The target is the insertion element IS150 protein InsJ-like helix-turn-helix domain-containing protein from Exiguobacterium.

Target sequence: MSTNTLEQRMNAVLDCLAAAKDYQRIAGRHDVSYQQLYNWVRRYESGGIPALTDRRGRKLRSERLTSTQHTP

Starting nanobody, numbered sequentially along the chain: QVQLVESGGGMVQPGGSLRLSCAASGFEIIFDDMSWVRRAPGKGPEWVSTIEAEGDSIDYADSVKGRFTISRDNAKNTLYLQMNSLKPEDTALYYCAKLNPLSDDGKSYWGQGTQVTVSS

This is the structural model for those sequences.
């Protein structure tokens, strides 16, 4: 199947978004299920690229504001 | 408003190198994830690399890992892609992209692309 899950997911997600979310056609193009592609697009829209990785750390964008080191 | 302008493409032989640049305006690239995406003839978009906001996190497609290096110069508001050991398979229109759906306006922005052609 896929040997690079982030790359596969990003390619499918970008293709799907460029195709006005035609999940059926794009899922077929990338040899994945409709539900899998739908889930990847949903994850991407809620958490960006980090949400498509294998837990690269604790860098969800919405959680990065726990420090006082951010810009004014 | 948001504008991305790629440059640095051209024709090179296999094994050659190119450095792509992307000048950004209308936002500061330190505050956003920045990506390179390429599109080869007859294919859909192919993600190449991303450098995350405030970024130490960098990800590459396996197909380019070890050959390409993404970087940015925040003072110049410019994103770079250093491409080494180029292969014919790297031939594509390369886009600089602001792909972060968590951005304030929720929109993705793309440049017009710069052509890279690798041929013997």
């Amino acid at each position: 199947m896929s040997t690079n899950t982030l790359e596969q997911r990003m390619n499918a997600v970008l293709d799907c978004l460029a195709a006005a979310k035609d999940y059926q056609r794009i899922a077929g193009r990338h040899d994945v299920s409709y539900q899998q592609l739908y889930n990847w697009v949903r994850r991407y829209e809620s958490g960006g690229i980090p949400a498509l990785t294998d837990r690269r750390g604790r860098k969800l964008r919405s959680e990065r504001l726990t420090s006082t080191q951010h810009t004014p | 408003q948001v504008q991305l302008v790629e440059s640095g493409g051209g024709m090179v032989q296999p094994g050659g190198s190119l450095r792509l640049s992307c000048a950004a305006s209308g936002f500061e690239i330190i505050f956003d994830d920045m990506s390179w995406v390429r599109r080869a003839p007859g294919k859909g978009p192919e993600w190449v690399s991303t450098i995350e906001a405030e970024g130490d996190s960098i990800d590459y497609a396996d197909s380019v890992k070890g050959r390409f290096t993404i970087s940015r110069d925040n003072a110049k508001n410019t994103l770079y892609l250093q491409m080494n050991s180029l292969k014919p398979e790297d031939t594509a229109l390369y886009y600089c992209a602001k792909l972060n759906p968590l951005s304030d306006d929720g929109k993705s922005y793309w440049g017009q692309g710069t052509q890279v052609t690798v041929s013997s």

All structures and binding outcomes described here are computed predictions, not experimental measurements.

The first design combines L99D, P101L and L102R in the binder's CDR3, and probably binds less strongly than the starting nanobody. Originally, binder Leu99 makes a backbone hydrogen bond to target Tyr44, while Pro101 and Leu102 rest against the target's Tyr44, Glu45, Gly47 and Gly48. The variant cannot be placed reliably, so its contacts are unknown and no single edit can be blamed. The starting nanobody remains the current lead.

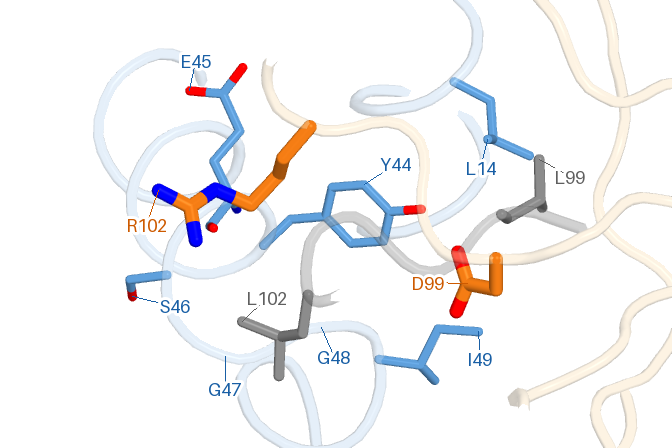
L102R and L99D laid onto the earlier pose near target Tyr44, Glu45 and Gly47, with old side chains gray, new ones orange and target residues blue. Each close-up shows one of several predicted models, with close polar atoms joined by dashes; the text follows the consensus of the predictions, so the two can differ.

When S57Y is introduced into CDR2 of the current lead, predicted binding is essentially unchanged. The serine only grazes target Lys59, whereas the tyrosine hydrogen-bonds to target Arg55 and lies against it and Arg58. These added contacts bring no evident advantage, and the edit is not kept.

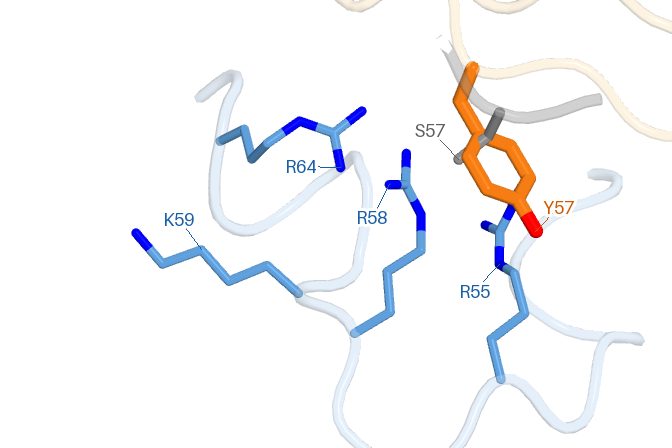
S57Y with target Arg55, Arg58 and Lys59.

For binding to the target, E52W in CDR2 is predicted to be beneficial. The glutamate scarcely reaches target Pro50 and Lys59, but the tryptophan packs against Leu6, Ile49, Pro50 and Arg58. Its broad ring probably suits this largely nonpolar patch better than a carboxylate does. Elsewhere, binder Ser108 gains a hydrogen bond to target Tyr44 as Leu99 loses its own, and binder Thr50 leaves target Ile49. This design becomes the current lead.

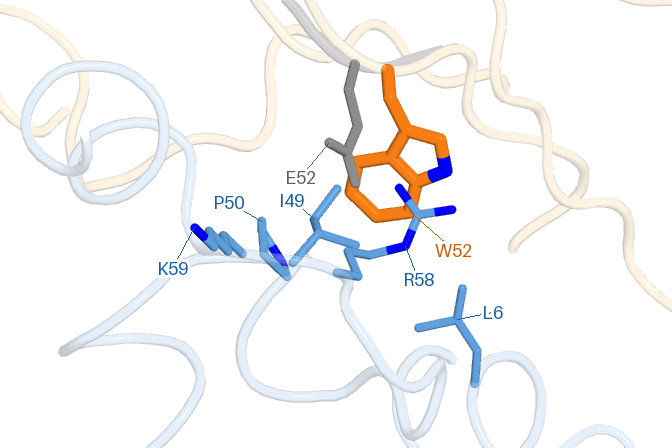
E52W with target Leu6, Ile49, Pro50 and Arg58.

Computed binding places D59Q, also in CDR2, below the current lead. In the lead, binder Asp59 touches target Leu6 and forms salt bridges with Arg55 and Arg58. The neutral glutamine keeps only the leucine contact, so lost charge pairing may contribute in this setting. Binder Trp52 also parts from target Arg58 and binder Ser108 from target Tyr44, although binder Thr50 returns to target Ile49. The edit is dropped.

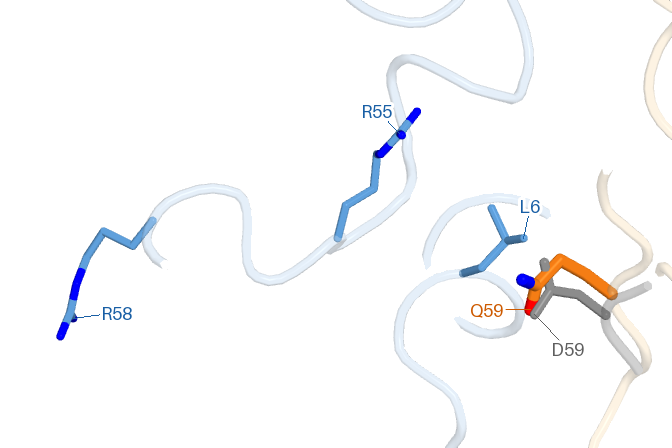
D59Q with target Leu6, Arg55 and Arg58.

The W52P variant probably binds far less strongly than the current lead. Proline holds no lasting contact where tryptophan covers target Leu6, Ile49, Pro50 and Arg58, and binder Asp62 stops packing against target Asn4. Uncovering the nonpolar patch is the likely cost, perhaps compounded by proline's restricted backbone. Trp52 stays.

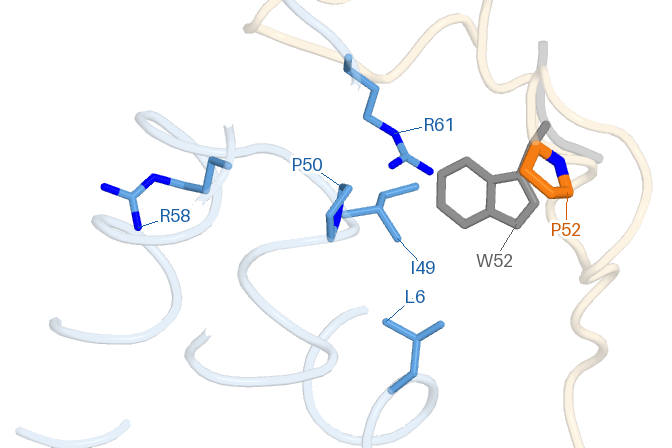
W52P with target Leu6, Ile49, Pro50 and Arg58.

When D32W is introduced into CDR1 of the current lead, modelled binding is weakened. Binder Asp32 forms a salt bridge with target Arg61, whereas the tryptophan finds no stable partner. An aromatic ring apparently offers little here in exchange for the charge pair, and the edit is discarded.

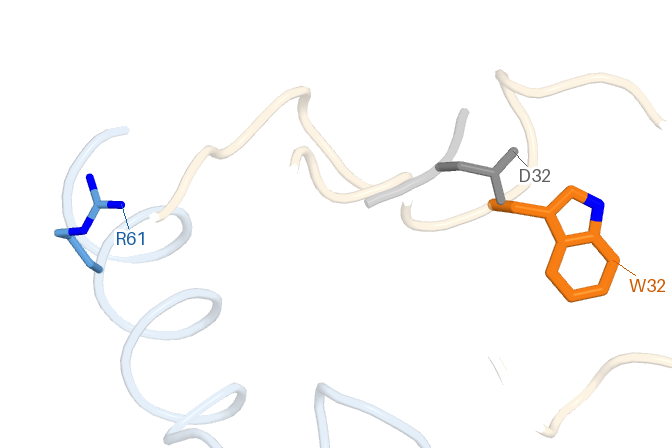
D32W with target Arg61.

At the same position, D32E is expected to be detrimental to binding. Glutamate preserves the negative charge, yet it too loses the salt bridge with target Arg61 and settles on nothing else. Together, the two edits suggest that the reach and geometry of aspartate matter, and that charge alone is insufficient. The current lead keeps Asp32.

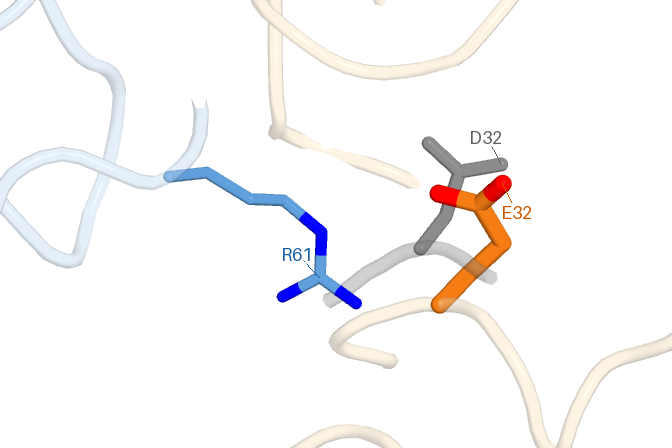
D32E with target Arg61.

Prediction places the design combining I58T and D59S in CDR2 with P101G in CDR3 above the current lead. Binder Thr58 loses the isoleucine's faint contact with target Arg55. Ser59 gives up the salt bridges to target Arg55 and Arg58 and only brushes Leu6, while Gly101 lacks the proline's packing against target Tyr44, Glu45 and Gly48. Binder Trp52 and Asp62 also stop packing against target Arg58 and Asn4, respectively.

These losses do not explain the gain. Glycine may let CDR3 adopt a more suitable backbone shape, but none of the edits is tested alone. The result does indicate that the salt bridges at binder position 59 are dispensable in this combination. All three edits are carried forward.

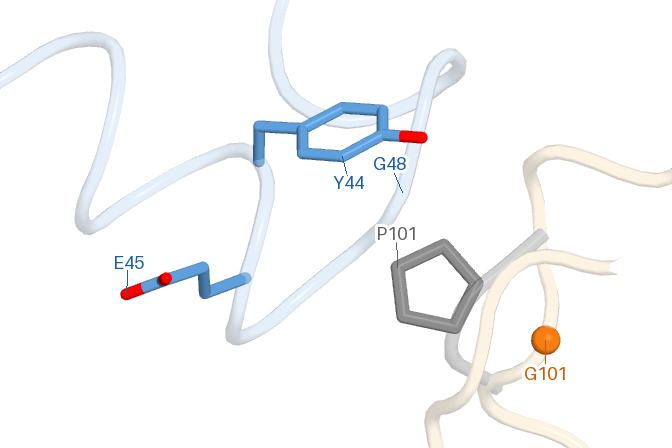
P101G with target Tyr44, Glu45 and Gly48.

The W52G variant probably binds much less strongly than this new lead. Binder Trp52 now covers target Leu6, Ile49, Pro50 and Thr53, and glycine, having no side chain, maintains none of this. The binder shifts, with its Leu99 gaining packing against target Leu14 and a backbone hydrogen bond to Tyr44. The movement suggests that the tryptophan helps anchor the whole pose, and the edit is not kept.

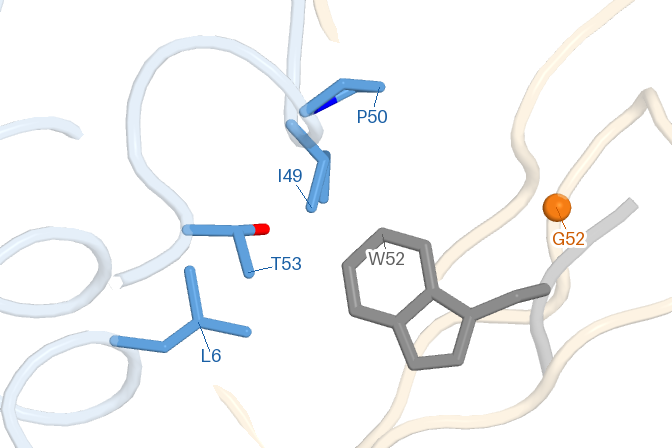
W52G with target Leu6, Ile49, Pro50 and Thr53.

When W52I is introduced into the current lead, predicted binding is greatly weakened. Of the target residues under the tryptophan, isoleucine reaches only Pro50, and the binder again moves. Hydrophobicity alone therefore seems insufficient, since a compact, branched side chain cannot span the surface that an indole ring covers. The lead is unchanged.

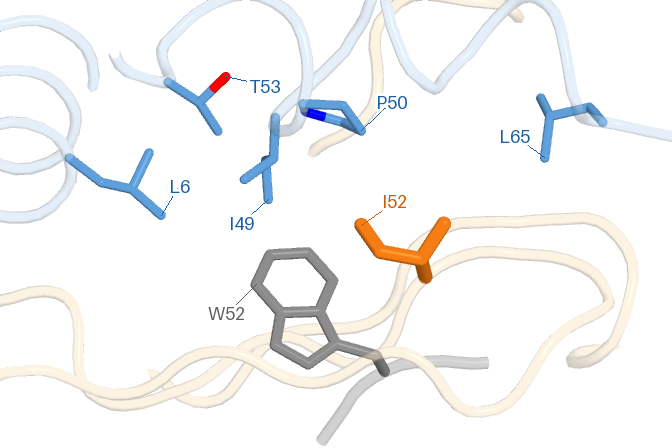
W52I with target Leu6, Ile49, Pro50 and Thr53.

For binding to the target, L99Y in CDR3 is predicted to be strongly detrimental. In the current lead, binder Leu99 packs against target Ile49, and their backbones are hydrogen-bonded. Tyrosine exchanges these interactions for contact with target Tyr44 in an altered pose. The larger ring probably cannot fit while the backbones stay paired, and Leu99 is retained.

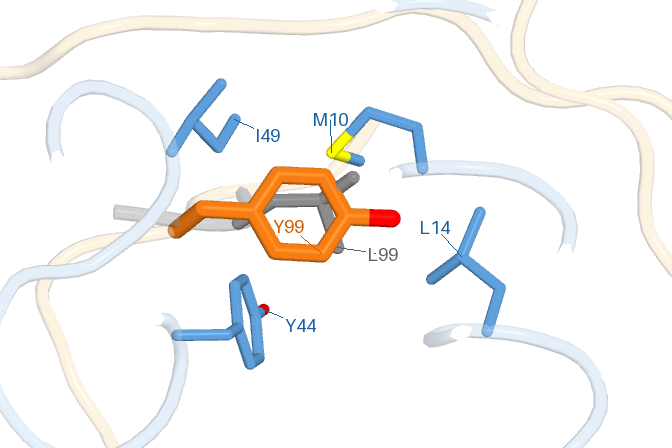
L99Y with target Met10, Leu14, Tyr44 and Ile49.

Computed binding places L102D, further along CDR3, about level with the current lead. The leucine only skims target Glu45, and the aspartate is similarly marginal beside Glu45 and Ser46. Such light engagement may be why a large change in chemistry matters so little. The edit is not adopted.

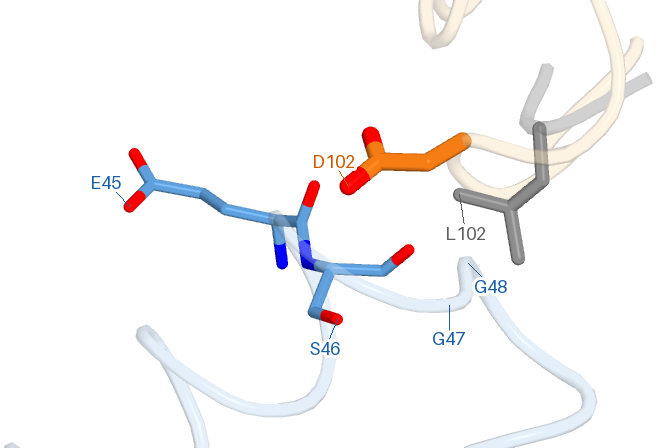
L102D with target Glu45, Ser46, Gly47 and Gly48.

The G55A variant, edited in CDR2, probably binds far less strongly than the current lead. Binder Gly55 has no persistent target contact, and the variant yields no trustworthy pose, so contacts offer no explanation. Glycine allows backbone angles that are unfavorable for alanine, and the loop carrying Trp52 may depend on that freedom. Gly55 stays.

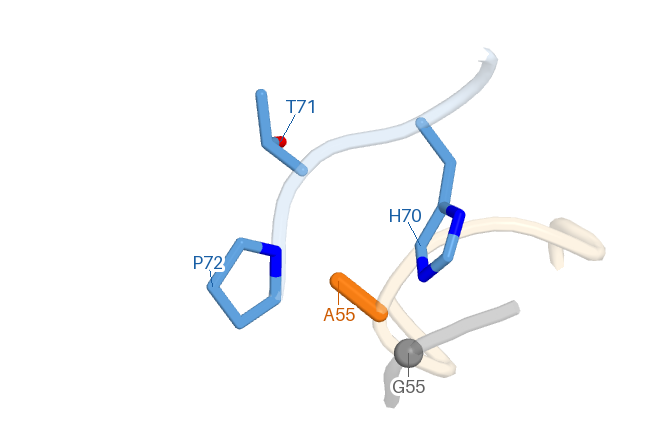
G55A laid onto the earlier pose, with target His70, Thr71 and Pro72.

When D33F is introduced into CDR1 of the current lead, modelled binding is improved. The aspartate hardly meets target Pro50, whereas phenylalanine packs against Ile49 and Pro50. Replacing a charge with a nonpolar ring plausibly extends coverage of the patch that binder Trp52 already occupies. Binder Leu99 also gains packing against target Tyr44, while binder Pro45 loses contact with target Asp15. This design becomes the current lead.

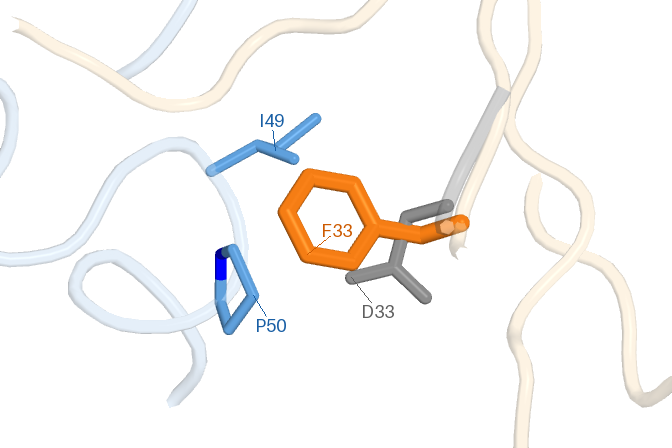
D33F with target Ile49 and Pro50.

Nearby in CDR1, S35L is expected to be highly detrimental to binding. Leucine packs against target Ile49, which the serine barely reaches, and binder Thr50 and Pro45 regain contact with target Ile49 and Asp15, respectively. However, target Ile49 loses its packing with binder Trp47 and its backbone hydrogen bond with binder Leu99, and binder Trp52 leaves target Leu6. The extra bulk seems to crowd a site that is already filled, displacing more valuable interactions. The current lead keeps Ser35.

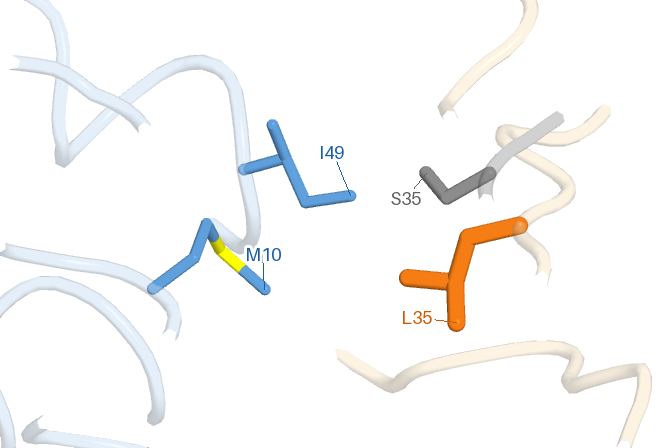
S35L with target Met10 and Ile49.

Prediction places E54P, in CDR2, far below the current lead. Binder Glu54 makes no sustained target contact in the lead, and the variant's placement is uncertain, so contacts do not account for the drop. Proline restricts the backbone and removes an amide hydrogen, which might distort the loop that presents Trp52. The edit is dropped.

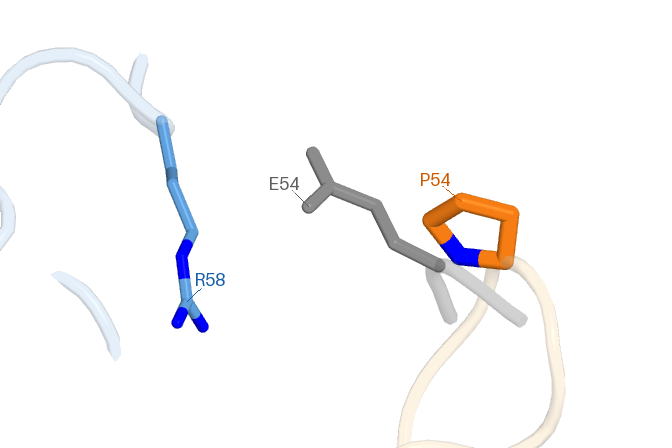
E54P laid onto the earlier pose, with target Arg58.

The design combining L99Y, G101F and S103Q in CDR3 probably binds much less strongly than the current lead. In the lead, binder Leu99 lies against target Tyr44 and Ile49 and pairs with the latter's backbone. Binder Gly101 lightly touches target Tyr44, Glu45 and Gly48, and Ser103 has no regular partner. No dependable pose emerges with the three larger side chains. L99Y is a plausible contributor, given its earlier effect alone, but the share of each edit is unresolved and none is kept.

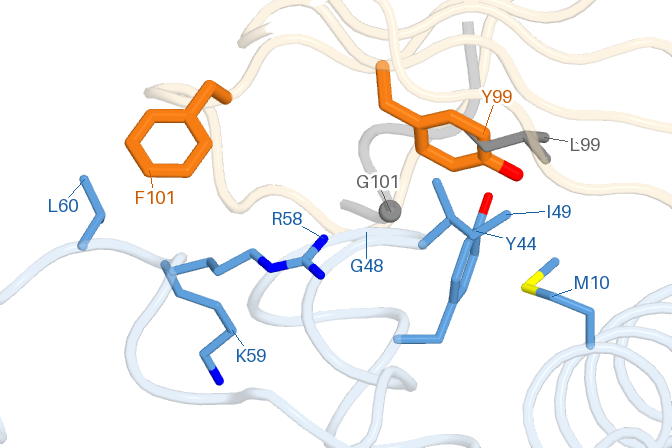
L99Y and G101F laid onto the earlier pose, with target Tyr44, Gly48 and Ile49.

When F33H in CDR1 and W52D and E54G in CDR2 are introduced into the current lead, predicted binding is severely weakened. Binder Phe33 and Trp52 share target Ile49 and Pro50, with the tryptophan also reaching Leu6 and Thr53, while binder Glu54 has no steady partner. The variant cannot be positioned with confidence. More polar side chains probably suit this patch poorly, although their effects cannot be separated from each other or from that of the glycine. The edits are discarded.

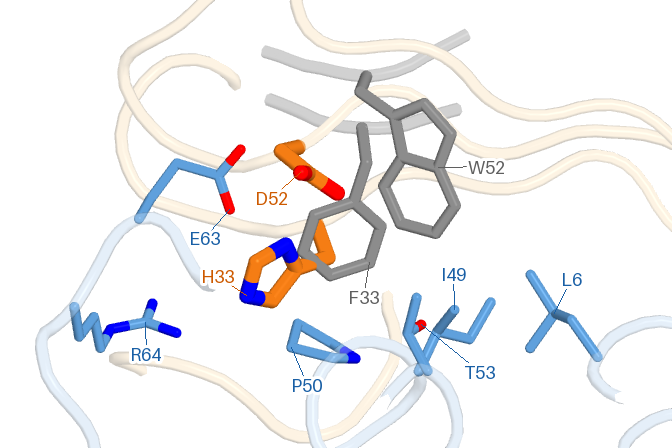
W52D and F33H with target Leu6, Ile49, Pro50 and Thr53.

The best design overall carries D33F, E52W, I58T, D59S and P101G. It is predicted to bind far better than the starting nanobody, and its interface is modelled with confidence.

Final sequence: QVQLVESGGGMVQPGGSLRLSCAASGFEIIFDFMSWVRRAPGKGPEWVSTIWAEGDSTSYADSVKGRFTISRDNAKNTLYLQMNSLKPEDTALYYCAKLNGLSDDGKSYWGQGTQVTVSS

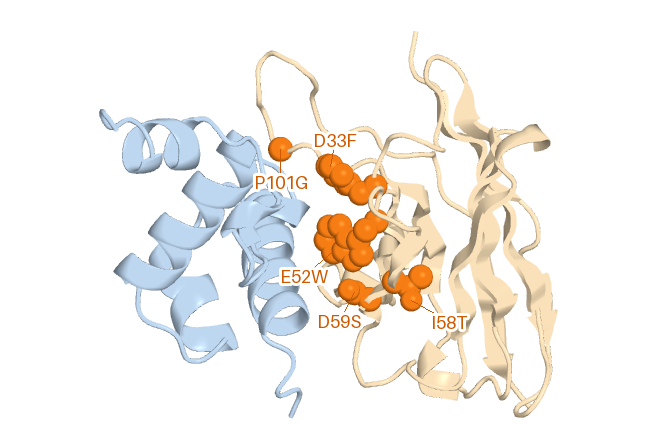
The whole final complex, with the target pale blue, the binder pale orange and the side chains that differ from the start as orange spheres.

Against this target, the predictions favor aromatic coverage of the nonpolar surface around Ile49 and Pro50. Phenylalanine at binder position 33 and tryptophan at 52 provide it, with the tryptophan extending to target Leu6 and Thr53. In CDR3, leucine is preferred to tyrosine at 99, where it packs against target Tyr44 and Ile49. The backbones of binder Leu99, Asn100 and Leu102 hydrogen-bond to those of target Ile49, Gly48 and Glu45, respectively, and binder Ser108 bonds to target Tyr44. Binder Thr58, Ser59 and Gly101 are supported only as a set.

The framework supplies the rest of the modelled interface, although no edit tests it. Binder Val37, Pro45 and Trp110 gather around target Leu14, and binder Trp47 lies across target Leu6, Glu7, Met10 and Ile49. Binder Tyr60, Ala61 and Asp62 meet the target's N-terminal residues, where Glu7 sits close to the like charges of binder Glu46 and Asp62.

The predictions also favor keeping the binder's aspartate at 32, small serine at 35 and glycine at 55. They argue against smaller side chains at 52, added bulk at 35 or 99, and proline at 54. Extra contacts with target Arg55 and Arg58 offer no consistent predicted gain. What appears to matter most is covering the nonpolar patch while preserving the shape of CDR2 and the backbone pairing of CDR3.